# Editing an antibody Fv against a Sphingomonas toxin

Target, a Sphingomonas toxin or one domain of it: MRLELSREAQADLDDIRDYSVAQFGVPRAIAYLDAVEQAFRRVLDFPEIGAVRPELAGVRSLGCQQHRLFYTVDGETIRIVRILHKAMDVEQWL

Starting Fv: VH: QVQLQESGPGLVKPSETLSLTCAVSGHSIDYFFYWGWIRQPPGRGLEWIGSISYNGNAYTNPSLKSRATISVDTSKNQFSLKLNSVTAADTAVYYCARERQLTGHIDYWGQGTLVTVSS VL: DIQLTQSPSFLSASVGDRVTIICRASQGISIDLAWYQQKPGKAPKLLIYAIEILQSGVPSRFSGSGSGTEFTLTISSLQPEDFATYYCQQSKGYLWTFGQGTKVEIK

The site is mostly helical, running from target Gln10 to Leu44, with a strand contributing Arg2, Leu3 and Leu5. Binder residues are marked HC (heavy chain) or LC (light chain), and unmarked residues belong to the target. Numbering is sequential along each chain.

All structures and binding outcomes here are computed, not measured. Each candidate is compared with the incumbent, the best design so far.

## CDR-H3 and the helical face

Candidate 1 combines HC Arg100Lys, HC Leu102Tyr and LC Ala50Glu. The original arginine forms salt bridges with Asp34 and Glu37, the leucine rests against Leu33 and Glu37, and the alanine meets Ile30. Predicted binding is much weaker. The complex cannot be modelled reliably; a bulky ring at HC 102 or a charge beside nonpolar Ile30 could be responsible.

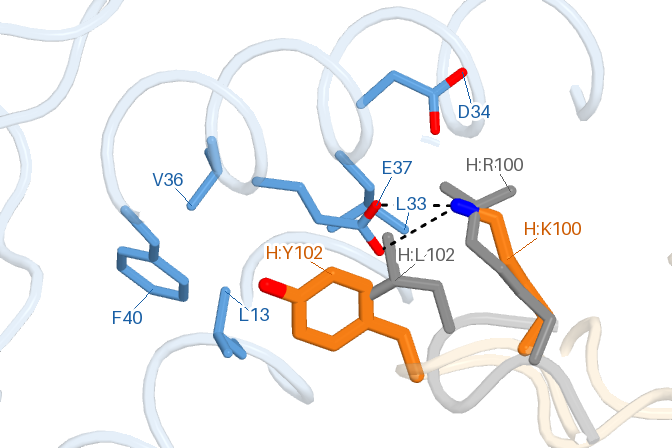
HC Leu102Tyr and HC Arg100Lys near Leu33, Asp34 and Glu37, with old side chains gray, new ones orange and target residues blue. Throughout, dashed lines are the polar contacts of just the one model drawn; the description keeps to bonds found in a majority of the models.

Candidate 2 alters the same CDR-H3 contacts with HC Arg100Met and HC Leu102Phe. It is far inferior by the score, and its placement on the target is uncertain. Methionine cannot pair with the acidic residues, and phenylalanine may not fit the leucine's space.

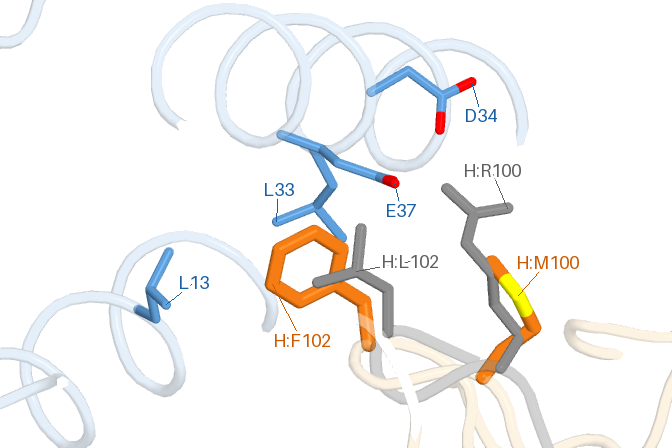
HC Leu102Phe and HC Arg100Met near Leu33, Asp34 and Glu37.

Candidate 3 joins HC Leu102Phe to HC Tyr31Lys and HC Tyr54Arg. HC Tyr31 lies against Leu3, Leu5 and Phe40, while HC Tyr54 hydrogen-bonds to the Leu3 backbone. Predicted binding is sharply reduced, again without a dependable structure. Besides the ring at HC 102, the edits bring positive charge toward a hydrophobic patch and Arg2, and any of these could hurt.

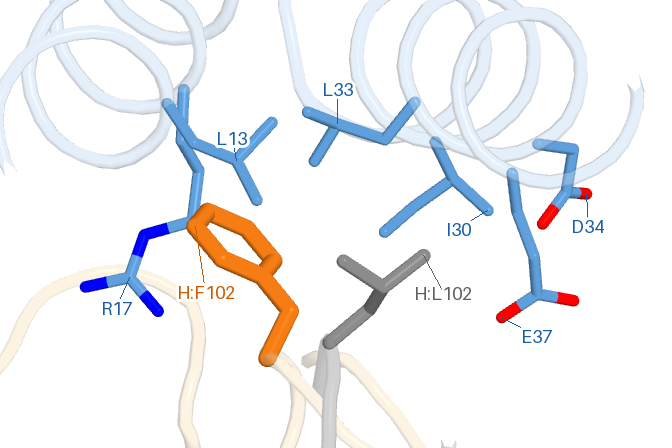
HC Leu102Phe, laid onto the earlier design's pose, among Leu13, Arg17, Leu33 and Glu37.

## The strand edge and the light-chain contacts

In candidate 4, HC Tyr54His replaces the hydrogen-bonding tyrosine, and LC Ile53Val shortens a side chain that contacts Ile30. The pair is predicted to be deleterious. The histidine only grazes Leu3, and the valine leaves Ile30 and just reaches Val26, so both lost interactions may contribute.

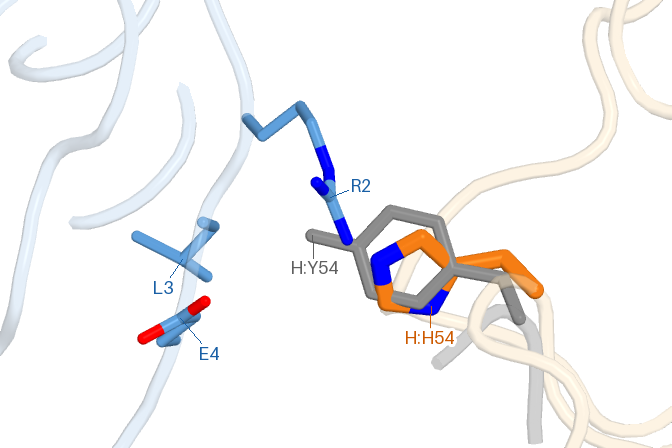
HC Tyr54His beside Arg2, Leu3 and Glu4.

Candidate 5 carries HC Asp30Trp, HC Tyr54Trp and LC Ile31Met. The aspartate brushes Arg41, the tyrosine bonds to the Leu3 backbone, and the isoleucine sits on Val21 and Val26. Predicted binding is far weaker. No trustworthy arrangement emerges, leaving crowding by the tryptophans as one possible cause.

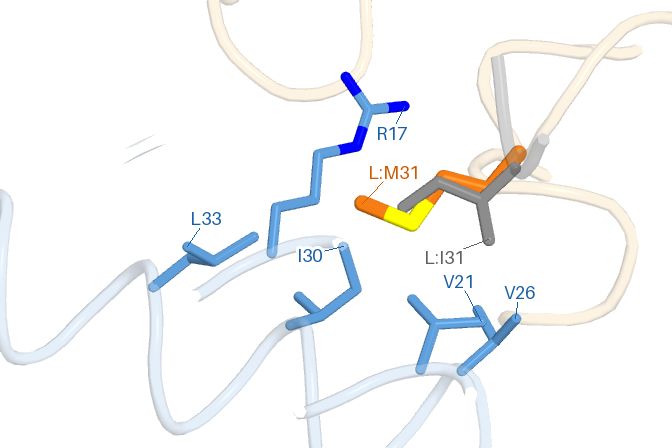
LC Ile31Met near Arg17, Val21 and Val26.

Candidate 6 pairs HC Tyr54His with HC Tyr31Phe, which removes the hydroxyl from the ring facing Leu3, Leu5 and Phe40. Predicted binding is essentially unchanged, and the incumbent stays. Phenylalanine keeps those contacts, suggesting that the ring matters more than the hydroxyl. Histidine here retains the backbone hydrogen bond and leans on Arg2, so it need not be the cause of candidate 4's loss.

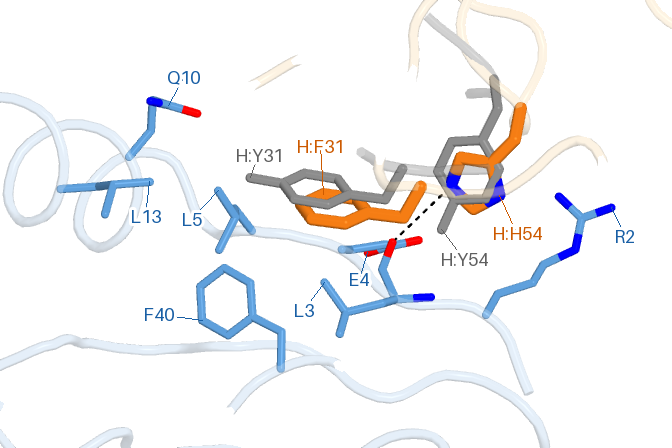
HC Tyr31Phe and HC Tyr54His with Arg2, Leu3, Leu5 and Phe40.

## In and around CDR-H1 and CDR-L1

Candidate 7 makes HC Phe33Tyr, HC Trp35Tyr and LC Ile29Val, all at positions without stable target contact. It is superior by the score and becomes the incumbent. The new residues do not engage the target either, so contacts do not explain the gain. An effect on loop shape is conceivable.

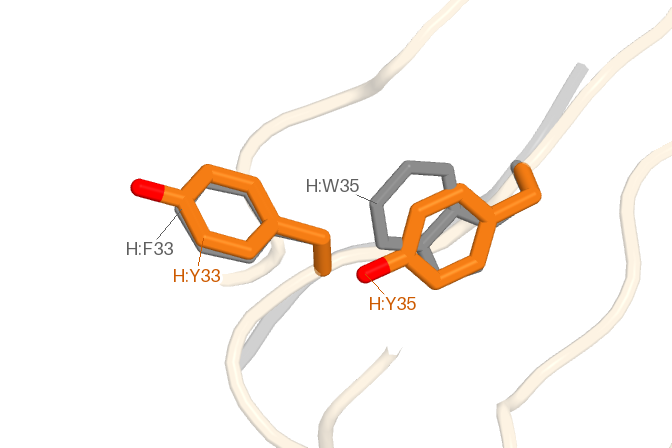
HC Phe33Tyr and HC Trp35Tyr, with no target residue close enough to draw.

Candidate 8 introduces HC Phe32Tyr, HC Tyr54Asp and HC Arg100Tyr. The phenylalanine nestles among Glu37, Phe40, Arg41 and Leu44, the tyrosine engages Arg2 and the Leu3 backbone, and the arginine pairs with Asp34 and Glu37. The set is predicted to be strongly deleterious. The modelled complex is unreliable, but losing the positive charge and adding a hydroxyl at HC 32 are plausible causes.

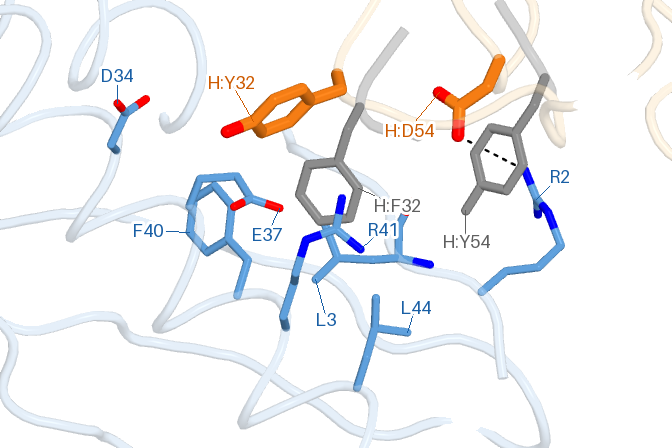
HC Phe32Tyr and HC Tyr54Asp near Arg2, Leu3, Phe40 and Leu44.

In candidate 9, LC Ser30Gly removes a marginal contact with Arg17, and LC Glu52Met replaces an acid lying against Val26. Predicted binding is improved, and both edits are carried forward. Glycine makes no lasting contact, whereas methionine covers Val26 and Pro27. A nonpolar side chain probably suits this nonpolar surface better, though the glycine may also contribute.

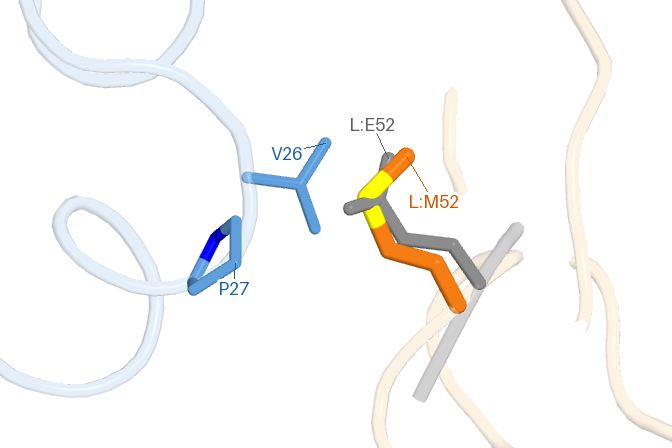
LC Glu52Met against Val26 and Pro27.

## The acidic pair and the flanking surfaces

Candidate 10 applies HC Arg100Gln at the salt bridges to Asp34 and Glu37, and LC Ile31Leu at a contact with Arg17 and Val21. Predicted binding is greatly reduced. Glutamine hardly reaches Glu37, leucine trades Val21 for Ile30, and LC Ile53 loses its hold on Ile30. The missing charge is the likeliest cause, although the LC rearrangement cannot be excluded.

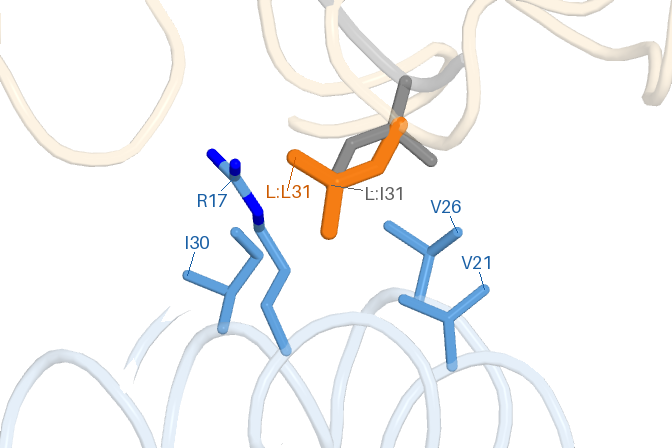
LC Ile31Leu among Arg17, Val21, Val26 and Ile30.

Candidate 11 combines HC Phe32Tyr with LC Ile53Phe. The HC phenylalanine touches Leu3, Glu37, Phe40, Arg41 and Leu44, and the LC isoleucine touches Val26 and Ile30. By the score it is markedly inferior, and no convincing complex is obtained. This repeats the result of the earlier candidate with HC Tyr32, hinting that the pocket disfavors a hydroxyl, though the larger LC residue may also clash.

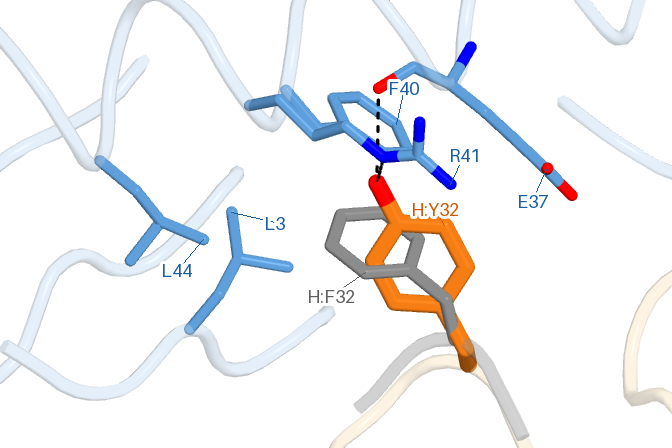
HC Phe32Tyr among Leu3, Glu37, Phe40, Arg41 and Leu44.

Candidate 12 makes HC Tyr54Trp and HC Asn55Trp, where the tyrosine engages Arg2 and the Leu3 backbone and the asparagine skims Arg2. Predicted binding is much weaker. HC Trp54 still lies on Arg2 but lacks the hydrogen bond, and HC Trp55 adds little contact. The strand edge may accommodate such large rings poorly.

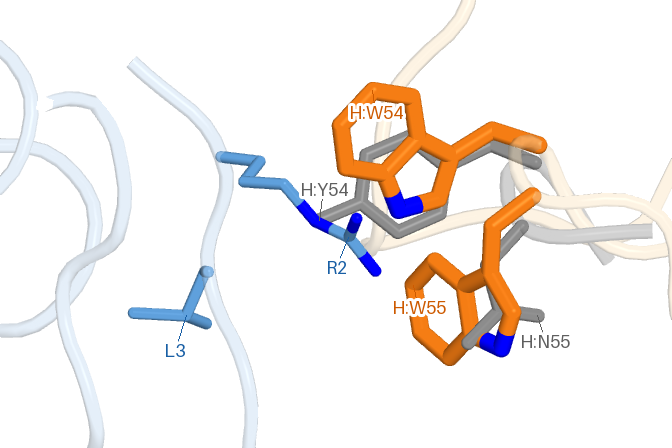
HC Tyr54Trp and HC Asn55Trp beside Arg2 and Leu3.

Candidate 13 tests HC Arg100Lys opposite Asp34 and Glu37, with LC Ala50Ser opposite Ile30. The combination is predicted to be neutral and is not adopted. Lysine keeps the Glu37 salt bridge but not that to Asp34, and approaches the like-charged Arg41. Serine still meets Ile30, while LC Asp32 loses its salt bridge to Arg17. Retaining a positive charge at HC 100 appears sufficient here, which points to the other edits in candidate 1.

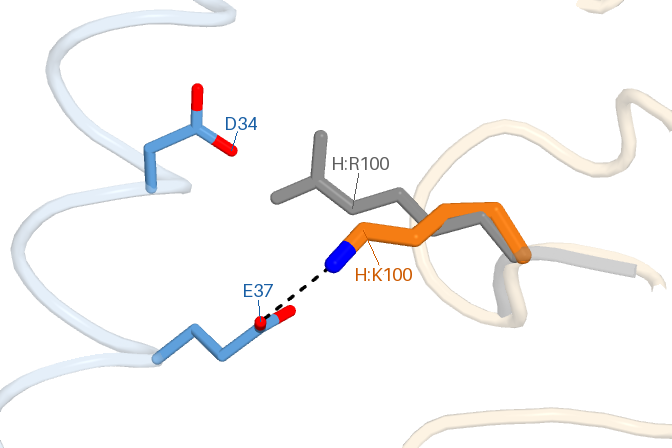
HC Arg100Lys facing Asp34 and Glu37.

Candidate 14 brings together HC Tyr31Trp and HC Tyr54Asp. In the incumbent, HC Tyr31 contacts Leu3 and Leu5, and HC Tyr54 holds Arg2 and the Leu3 backbone. The edits are predicted to be beneficial, and both are retained. Tryptophan spans Leu3, Leu5 and Phe40, while aspartate lies only loosely by Arg2 and Leu3. Elsewhere, HC Leu102 gains Leu13 and LC Ile53 loses Ile30. Fuller coverage of the hydrophobic patch may explain the gain, though neither edit is tested alone. The backbone hydrogen bond is evidently dispensable in this setting.

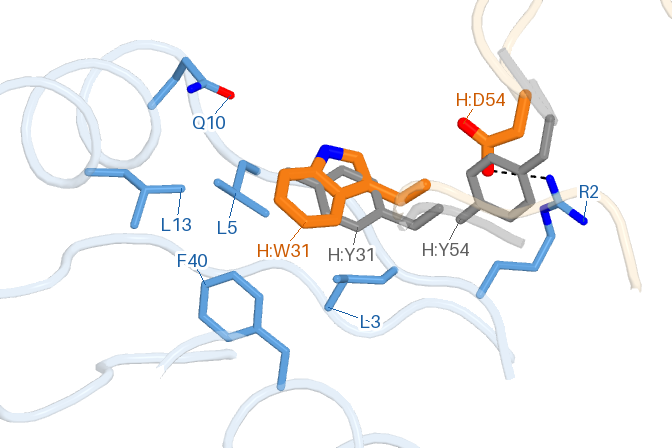
HC Tyr31Trp and HC Tyr54Asp with Arg2, Leu3, Leu5 and Phe40.

## The rim of the interface

Candidate 15 makes HC Asn55Ser and HC Asn57Ser, at positions with no persistent target contact. Predicted binding is about the same, so the incumbent stands. The serines also stay clear of the target, consistent with a tolerant stretch of CDR-H2.

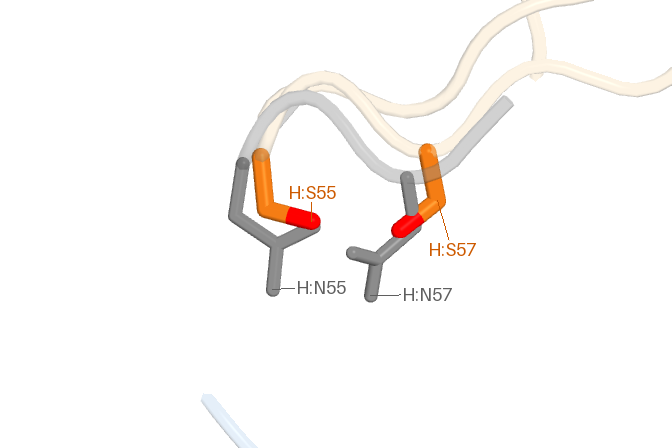
HC Asn55Ser and HC Asn57Ser, with no target residue within drawing range.

Candidate 16 couples HC Asn55Ser with LC Leu95Pro, replacing another residue that lies off the target. The score shows no clear difference, and the edits are set aside. Serine brushes Arg2, proline remains out of contact, and LC Lys92 comes near Arg17 with no apparent net cost.

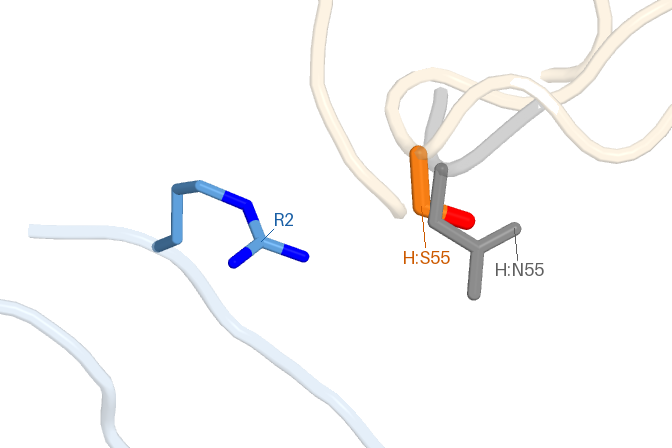
HC Asn55Ser near Arg2.

Candidate 17 carries HC Ser28Pro, LC Lys92Arg and LC Leu95Pro; none of the replaced residues steadily touches the target. Predicted binding is reduced. Both prolines stay off the target, but LC Arg92 sits close to Arg17, and HC Leu102 loses its backbone hydrogen bond to that residue. Repulsion may contribute, although lysine is tolerated nearby in candidate 16, and HC Pro28 could instead distort its loop.

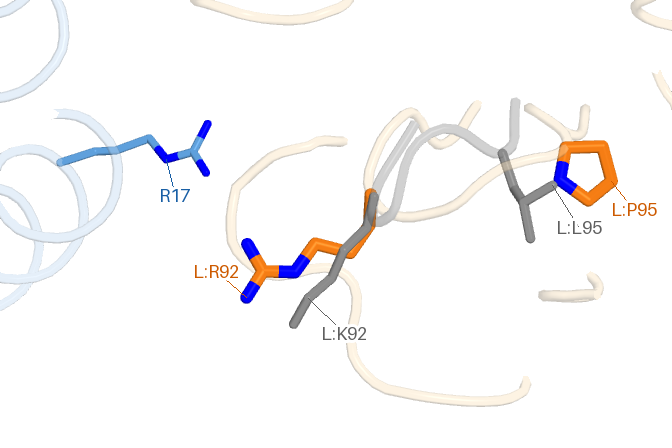
LC Lys92Arg and LC Leu95Pro with Arg17.

Candidate 18 introduces HC Ser53Asp and LC Gly93Ser, again at positions lacking regular contact. The pair is predicted to be neutral and is not kept. Neither new residue engages the target. HC Asn55 gains a hydrogen bond to Arg2 and HC Thr103 meets Ile30, while HC Leu102 loses Leu33 and its bond to Arg17. These shifts may roughly cancel.

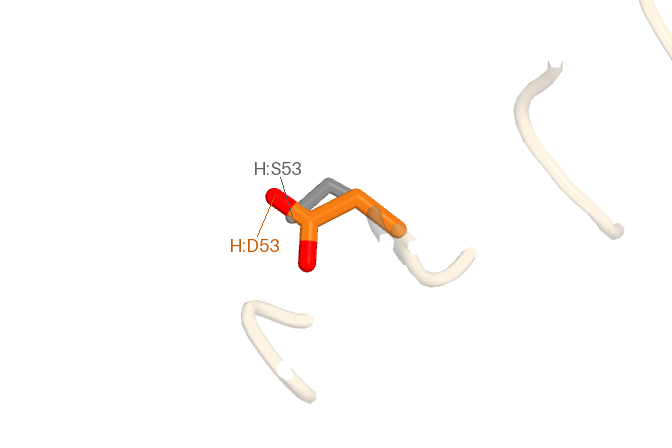
HC Ser53Asp, with no target residue near enough to show.

## The resulting interface

Candidate 14 is the best design overall, with a confidently modelled interface and predicted binding far stronger than at the start. It carries HC Tyr31Trp, Phe33Tyr, Trp35Tyr and Tyr54Asp, together with LC Ile29Val, Ser30Gly and Glu52Met.

Final Fv: VH: QVQLQESGPGLVKPSETLSLTCAVSGHSIDWFYYYGWIRQPPGRGLEWIGSISDNGNAYTNPSLKSRATISVDTSKNQFSLKLNSVTAADTAVYYCARERQLTGHIDYWGQGTLVTVSS VL: DIQLTQSPSFLSASVGDRVTIICRASQGVGIDLAWYQQKPGKAPKLLIYAIMILQSGVPSRFSGSGSGTEFTLTISSLQPEDFATYYCQQSKGYLWTFGQGTKVEIK

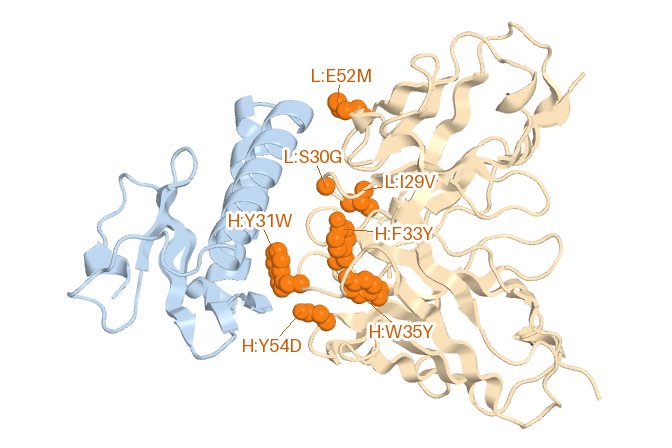
The whole final complex, with the target pale blue, the binder pale orange and side chains that differ from the start as orange spheres.

The predictions favor an aromatic residue at HC 31 over Leu3, Leu5 and Phe40, with tryptophan in the best design, and phenylalanine at HC 32 against Phe40, Leu44 and their neighbors. HC 100 needs a positive charge, with arginine reaching both Asp34 and Glu37. Leucine at HC 102 fits against Leu13, Leu33 and Glu37 while its backbone bonds to Arg17.

On the light chain, the favored design places LC Asp32 opposite Arg17, LC Ile31 on Arg17 and Val21, a small residue at LC 50 against Ile30, and nonpolar LC Met52 and Ile53 over Val26 and Pro27.

The predictions argue against an uncharged HC 100, aromatic rings at HC 102, tyrosine at HC 32 and tryptophan at HC 54. They also suggest caution with charges facing the hydrophobic patches and with arginine near Arg17. Each of these warnings rests on edits made in combination.